# A minibinder along the strand edge of a YbjN domain

The surface covered by this 93-residue minibinder comprised the edge of a β-sheet and a neighbouring helical stretch on a YbjN domain-containing protein from Pelagibacterium. All structures here were computed rather than measured, as was every judgment of whether a mutation strengthened, weakened or preserved binding.

Target sequence: MAFIRFSLATLGASALVATATPVSAQNVHISRLYEQVLENINYTEPGHVLDSFGVVRVDEGQAIRLALDVPANTSVQVMGDCDEDCIDLDLGVYNSAGKLLGEDRLDDYYPIVTFVSEADGRIELELDLVDCETSYCYTAYSVFIEGAE

Starting binder: QSIEQDGDTARLTMTRTLDDGSTVTIRAELQRVNGRWRVDMIRRERDDDGDRSSNPLNDLFPRGGTPPEIPDEQDTLEALAQYVIRFADSALQ

This is the structural model for those sequences.
């Protein structure tokens, strides 16, 4: 076996015919998370519509907090998602005074929190990446609000 | 749109006007780690004066299409910023 029967990590003419092996730094994490955000409407209560969303990189075992605005005195559902390396993502939502409005700390990767926003329409969202197979995972949040009738 | 760099961090802000006259603001935060730039955050902000659609997500990604790809890391800030801009523009057409 003269050599490297090689695998495809490097390009060169293959034994038979040069089919250029595409070298692509395929980053599908962010795109797949956006597809998940698109699908999250199917898990909300009727009458809710997407208000805002984001994709956020979080280090394993760490949390990130994001200040968000929502309509005042409105039914809100917040969902979390994370990439294919994620094992456990927790979600917390707090009012402007730091009071917990809701949380989902189950051992799963699709946390959801439902609450009614307060008069100032301000919340702080916490994405807590409890466990991830890699040093960091991409996570996402999506905020759904009850539409006007 | 703008991009502002402060050392190993950068922030991109994009505002686009959609066909129905509403606007979308997308913000991205980018970080350089070990000489390479990566996305830390991309978010669509709440639109105060726009109506919500029953399927609001198609504003960034065409319905039924494959989402554009963003590389995990890039050697330069310009390259990553260009990918983020193309990602956002591709979704908005």
């Amino acid at each position: 076996m003269a050599f490297i029967r090689f695998s495809l990590a490097t390009l060169g003419a293959s034994a038979l015919v040069a089919t250029a092996t595409p070298v692509s730094a395929q980053n599908v994490h962010i795109s797949r998370l956006y597809e998940q955000v698109l699908e999250n409407i199917n898990y909300t209560e009727p009458g809710h519509v997407l208000d805002s969303f984001g994709v956020v990189r979080v280090d394993e075992g760490q949390a990130i907090r994001l200040a968000l605005d929502v309509p005042a005195n409105t039914s809100v559902q917040v969902m979390g998602d994370c990439d294919e390396d994620c094992i456990d993502l927790d979600l917390g939502v707090y009012n402007s005074a730091g009071k917990l409005l809701g949380e989902d700390r189950l051992d799963d990767y699709y946390p959801i929190v439902t609450f009614v926003s307060e008069a100032d329409g301000r919340i702080e969202l916490e994405l807590d990446l409890v466990d991830c197979e890699t040093s960091y995972c991409y996570t996402a949040y999506s905020v759904f609000i009850e539409g006007a009738e | 749109q703008s991009i502002e760099q402060d050392g190993d961090t950068a922030r991109l802000t994009m505002t686009r006007t959609l066909d129905d006259g509403s606007t979308v603001t997308i913000r991205a935060e980018l970080q350089r780690v070990n000489g390479r730039w990566r996305v830390d955050m991309i978010r669509r902000e709440r639109d105060d004066d726009g109506d919500r659609s029953s399927n609001p997500l198609n504003d960034l990604f065409p319905r039924g299409g494959t989402p554009p790809e963003i590389p995990d890391e890039q050697d330069t800030l310009e390259a990553l910023a260009q990918y983020v801009i193309r990602f956002a523009d591709s979704a908005l057409q």

The binder's fourth strand ran along the target's sheet, with D40, I42 and R44 pairing through their backbones with target R57, V55 and F53. The binder's first helix lay against target Y34, L38 and L50, and the following loop passed target N27, I30 and S31. Each step mutated the working design, meaning the best binder found up to that point.

## The fourth strand and the loop beside target N27

Step 1 made the mutation R46S, which sharply lowered predicted affinity. Binder R46, on the fourth strand, had formed a salt bridge with target D51 and rested against target D69 and P71. Serine, short and uncharged, only grazed D69. The binder also moved, bringing its L57 against target S52 but separating R38 from target R57 and breaking the hydrogen bond from R43 to target Y141. Arginine's reach and charge probably suited this acidic patch, and R46 was kept.

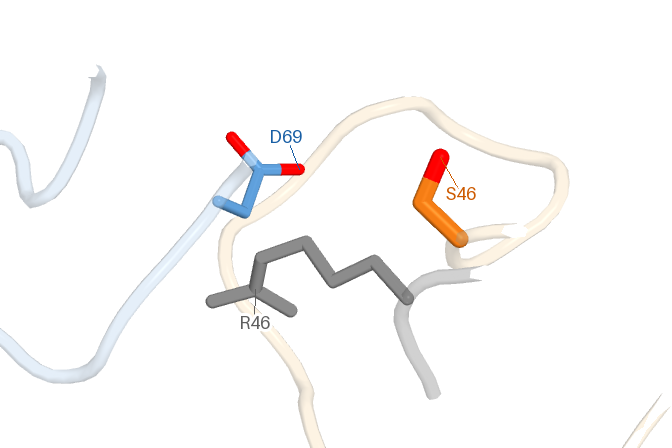
R46S near target D69, with the old binder laid onto the new pose; the old side chain is gray, the new one orange and the target blue. Throughout, dashed lines are the polar contacts of just the one model drawn; the text counts only contacts that most of the models share.

In step 2, the variant carrying R46N and D72N fell far below the working design in predicted binding. R46 had reached target D51, D69 and P71, while D72, in the binder's loop, had touched target N27. The variant could not be placed reliably, so its contacts were unknown. Shortening and neutralizing position 46 may have hurt as before, but D72N could also have contributed. Both were discarded.

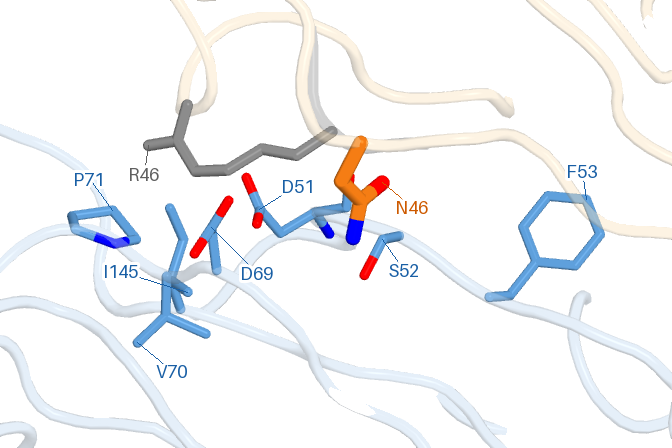
R46N laid onto the earlier design's pose, near target D51, D69 and P71.

With I42T in step 3, the binder's modelled hold on the target was much weaker. I42 had paired with the backbone of target V55 in the middle of the strand, and no dependable complex emerged for the variant. Threonine can make the same backbone bonds, so that pairing alone did not explain the loss. Its hydroxyl may have been poorly suited to nonpolar surroundings. Isoleucine stayed.

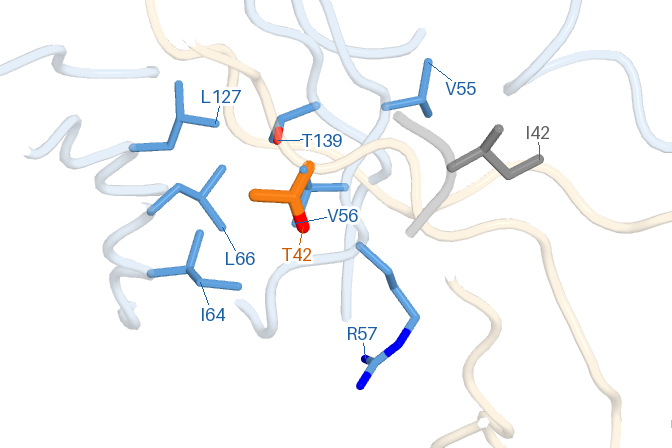
I42T laid onto the earlier design's pose, with target V55, V56, R57, I64 and L66.

Step 4 introduced P71H into the binder's loop and left predicted affinity about the same. The proline had only brushed target N27, and histidine found no lasting partner, although the binder settled differently. This side chain seemed to contribute little to the interface, and the mutation was not adopted.

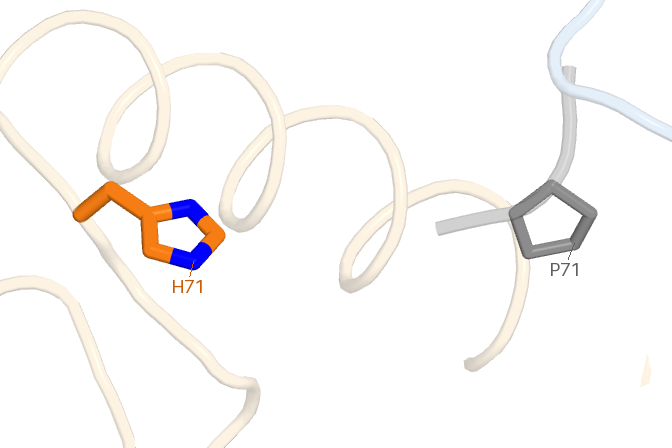
Binder P71H, with the old binder laid onto the new pose and no target residue near enough to draw.

The D40Q and I70S variant of step 5 was predicted to bind far less well than the working design. Binder D40 had held target R57 through both backbone pairing and a salt bridge, and I70 in the loop had leaned on target I30. Glutamine removed the charge and serine most of the nonpolar surface, so either could have been responsible. The variant had no trustworthy placement and was dropped.

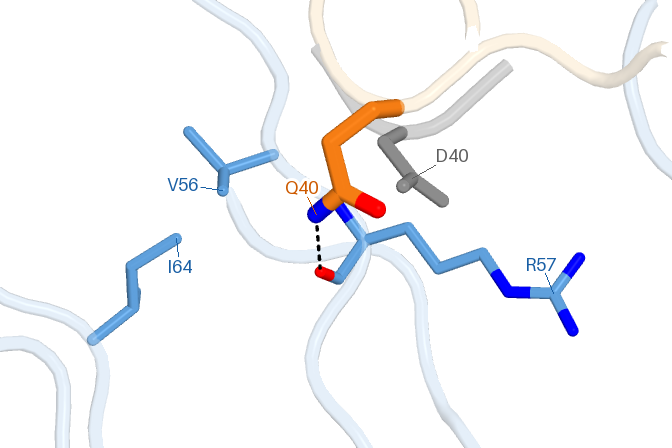
D40Q with target V56, R57 and I64.

In step 6, with M41Y and D72Q, the computed hold was much weaker. Binder M41 had nestled against target V56 and L66, and D72 against target N27; the new contacts could not be established. Flexible methionine can adapt to a hydrophobic surface where a rigid tyrosine ring may not fit, though the loop mutation prevented a clean attribution. Neither was carried forward.

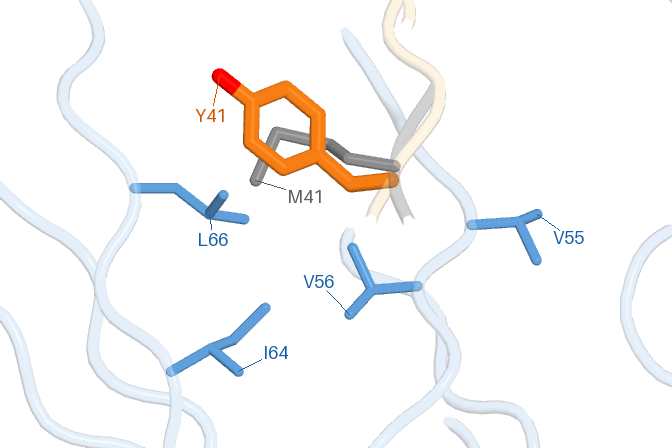
M41Y with target V55, V56, I64 and L66.

Step 7 tried R43W, which greatly reduced expected affinity. From the fourth strand, R43 had made hydrogen bonds to target Y141 and the backbone of target A67. Tryptophan's broad ring, with its single donor, probably could not reproduce that arrangement, although the variant's position was too uncertain to check. Arginine remained.

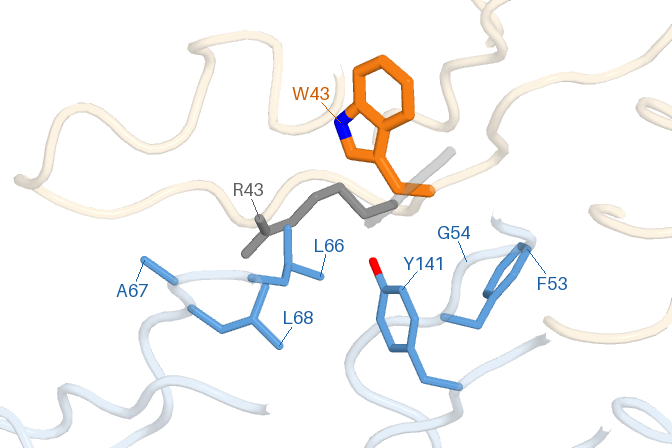
R43W among target L66, A67, L68 and Y141.

In step 8, the R38E and R46K variant underperformed the working design in predicted binding by a wide margin. Binder R38 had sat against the equally positive target R57, and glutamate turned that into a salt bridge while also touching target Q26. Lysine at 46, however, met only target D69, giving up D51 and P71. The binder moved, and R43 lost its hydrogen bond to target Y141. A new charge pair therefore did not guarantee a better interface, and lysine did not reproduce arginine's contacts. The two mutations were rejected together, their separate effects unknown.

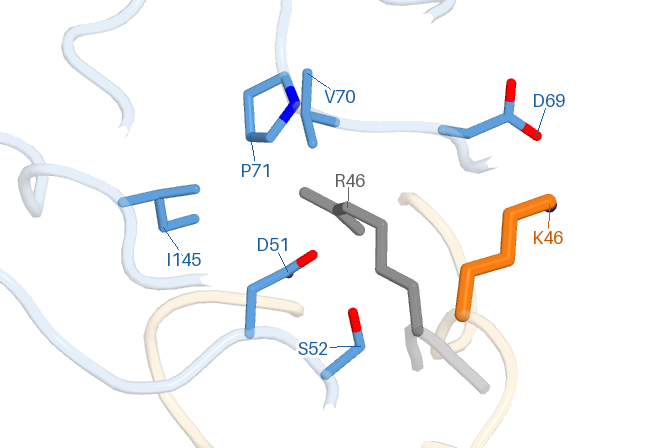
R46K with target D51, D69, V70 and P71.

## The first helix and the middle of the strand

With I42P and L57E in step 9, the binder's predicted grip was far weaker. I42 had paired with target V55, and L57, on the first helix, had lain against target V37, L38 and L50. No reliable arrangement was found for the variant, but chemistry suggested two problems. Proline lacks the amide hydrogen used in strand pairing, and glutamate is costly to bury among hydrophobic side chains. The working design stayed as it was.

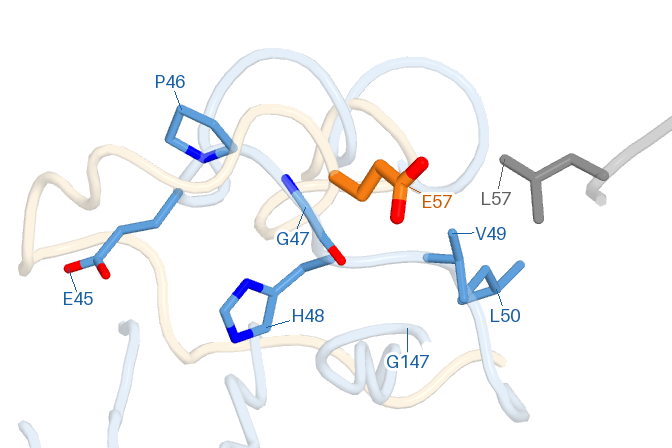
L57E laid onto the earlier design's pose, near target H48, V49 and L50.

Step 10 made P56V in the first helix, and this raised predicted affinity. Proline had touched target L50, whereas valine had no persistent contact with the target. The binder repositioned, losing the salt bridge from D40 to target R57 and the contact between R46 and target D69. These losses did not explain the gain; perhaps removing proline's backbone constraint let the helix sit more comfortably. P56V entered the working design.

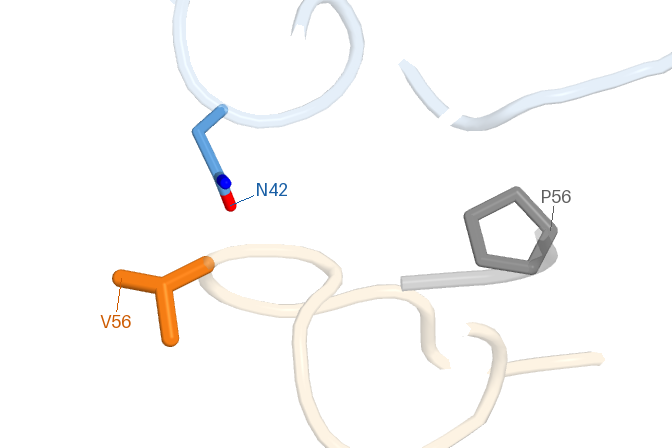
P56V near target N42, with the old binder laid onto the new pose.

The R43Y variant of step 11 trailed this new working design badly in computed binding. R43 had still been hydrogen-bonded to target Y141, and with tyrosine the complex could not be modelled with confidence. Together with R43W, this suggested that the site preferred a flexible hydrogen-bond donor to an aromatic ring. The mutation was set aside.

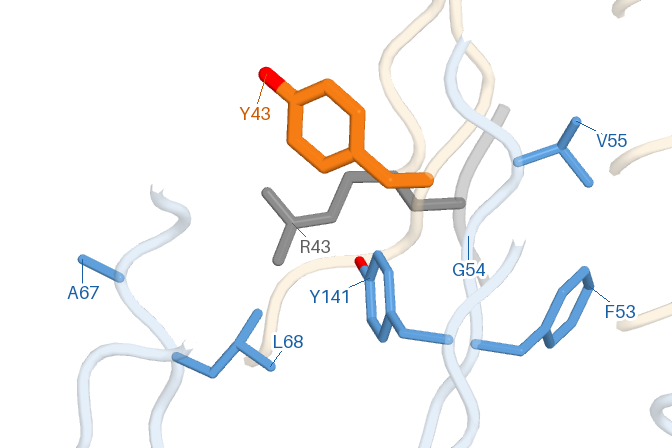
R43Y with target F53, A67, L68 and Y141.

## Around target Y34, F53 and D51

In step 12, with R44I and A91L, the binder's modelled hold was much stronger. Isoleucine at 44 preserved both the backbone pairing and the side-chain contact with target F53. Leucine at 91, on the second helix, still lay against target Y34, though without alanine's backbone hydrogen bond to it. Nonpolar side chains plausibly suited these aromatic neighbours, but neither mutation was tested alone.

The binder also resettled. E45 met target S52, R52 bonded to the backbone of target D69, and R46 exchanged its salt bridge with target D51 for backbone pairing, which lengthened the shared sheet. Both mutations joined P56V in the working design.

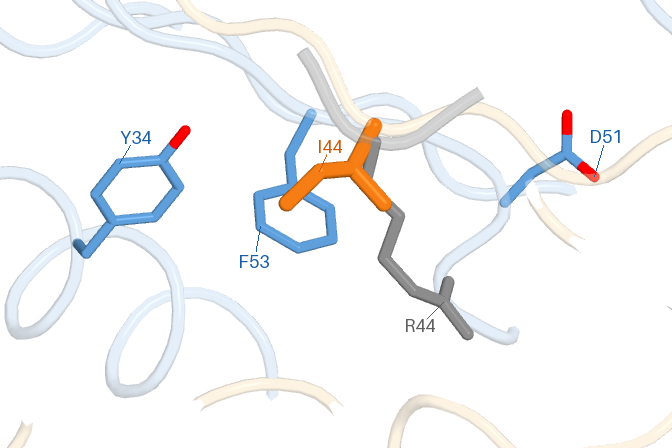
R44I with target Y34, D51 and F53.

Step 13 combined D40S with R52F, which lowered predicted affinity steeply. Serine retained the backbone pairing of D40 with target R57. In the loop after the strand, R52 had supplied a salt bridge to target D51, a hydrogen bond to the backbone of target D69, and contacts with target V70 and P71. Phenylalanine kept only the P71 contact. Binder V39, R46 and S53 also lost interactions with target Y138, D51 and G147, respectively. Losing arginine's polar bonds was a likely cause, although D40S could not be excluded. Neither was kept.

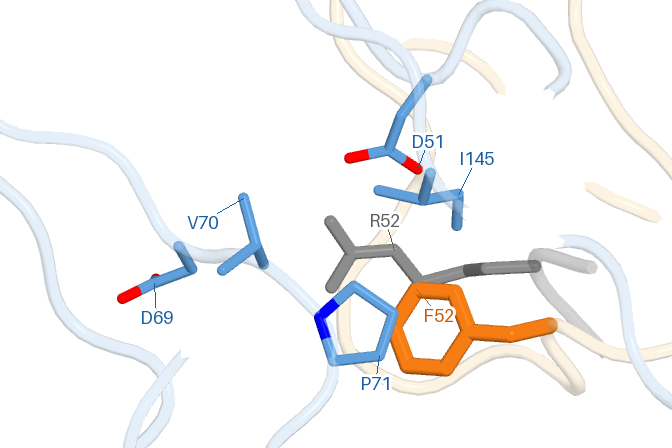
R52F with target D51, D69, V70, P71 and I145.

## The loops and the start of the strand

In step 14, the S54N variant was predicted to bind less well than the working design. Serine and asparagine alike, just before the first helix, only skimmed target V49. Farther away, the backbone of binder E73 lost its hydrogen bond to target S24. The local contacts offered no explanation, and serine was retained.

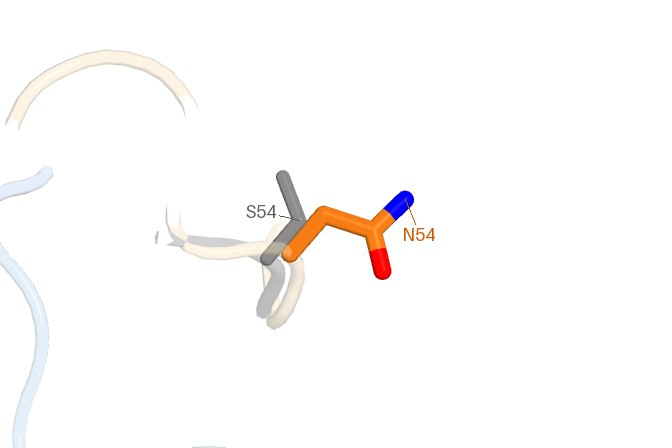
S54N, with no target residue close enough to be shown.

With R38I and I42L in step 15, the expected hold was weaker. Isoleucine at 38 removed the like-charge pairing with target R57 while touching both it and target Q26. Leucine at 42 kept the backbone bonds to target Y34 and V55 and added a contact with Y34. Binder D40 regained its salt bridge to target R57, V39 bonded to target Q26, and I70 met target V23.

Against these gains, binder I70 and D72 lost their backbone pairing with target N27 and A25, and E69 left target Q26. Loosening that loop may have outweighed the new contacts, though the loss could not be assigned to either mutation. Both were left out.

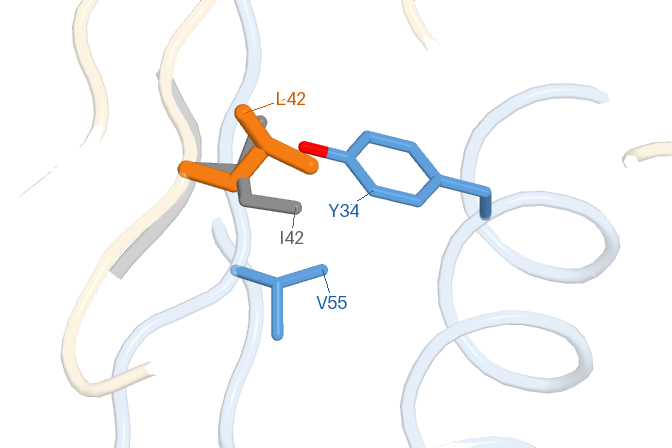
I42L beside target Y34 and V55, with the old binder laid onto the new pose.

## The whole interface

The best design overall came from step 12 and carried R44I, P56V and A91L. Its predicted binding was far better than that of the start, and its interface was modelled with confidence.

Final binder: QSIEQDGDTARLTMTRTLDDGSTVTIRAELQRVNGRWRVDMIRIERDDDGDRSSNVLNDLFPRGGTPPEIPDEQDTLEALAQYVIRFADSLLQ

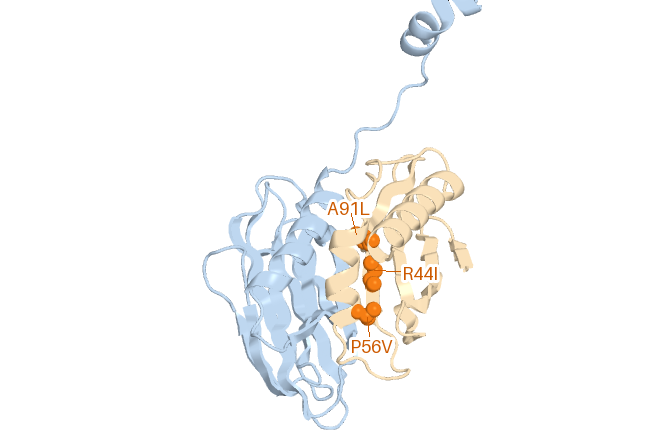
The final complex, with the target pale blue, the binder pale orange and the side chains that differ from the start as orange spheres.

The predictions favored an unbroken binder strand, with positions 40, 42, 44 and 46 paired to target R57, V55, F53 and D51. Along it they favored isoleucine at 42, flexible nonpolar M41 against target V56 and L66, and arginine at 43 reaching target A67 and Y141. Arginines at 46 and 52 suited the acidic patch around target D51 and D69, with R52 providing the salt bridge in the best design.

Beside the strand, the favored design covered target Y34, L50 and F53 with hydrophobic side chains, including I44, L57, F61, F87 and L91. It had valine rather than proline at 56, and its loop paired through I70 and D72 with target N27 and A25. The predictions argued against threonine at 42, aromatic rings at 43, serine at 46 and asparagine at 54. Less certainly, since these came in double mutants, they also disfavored proline within the strand, a charge at 57 and the loss of arginine at 52.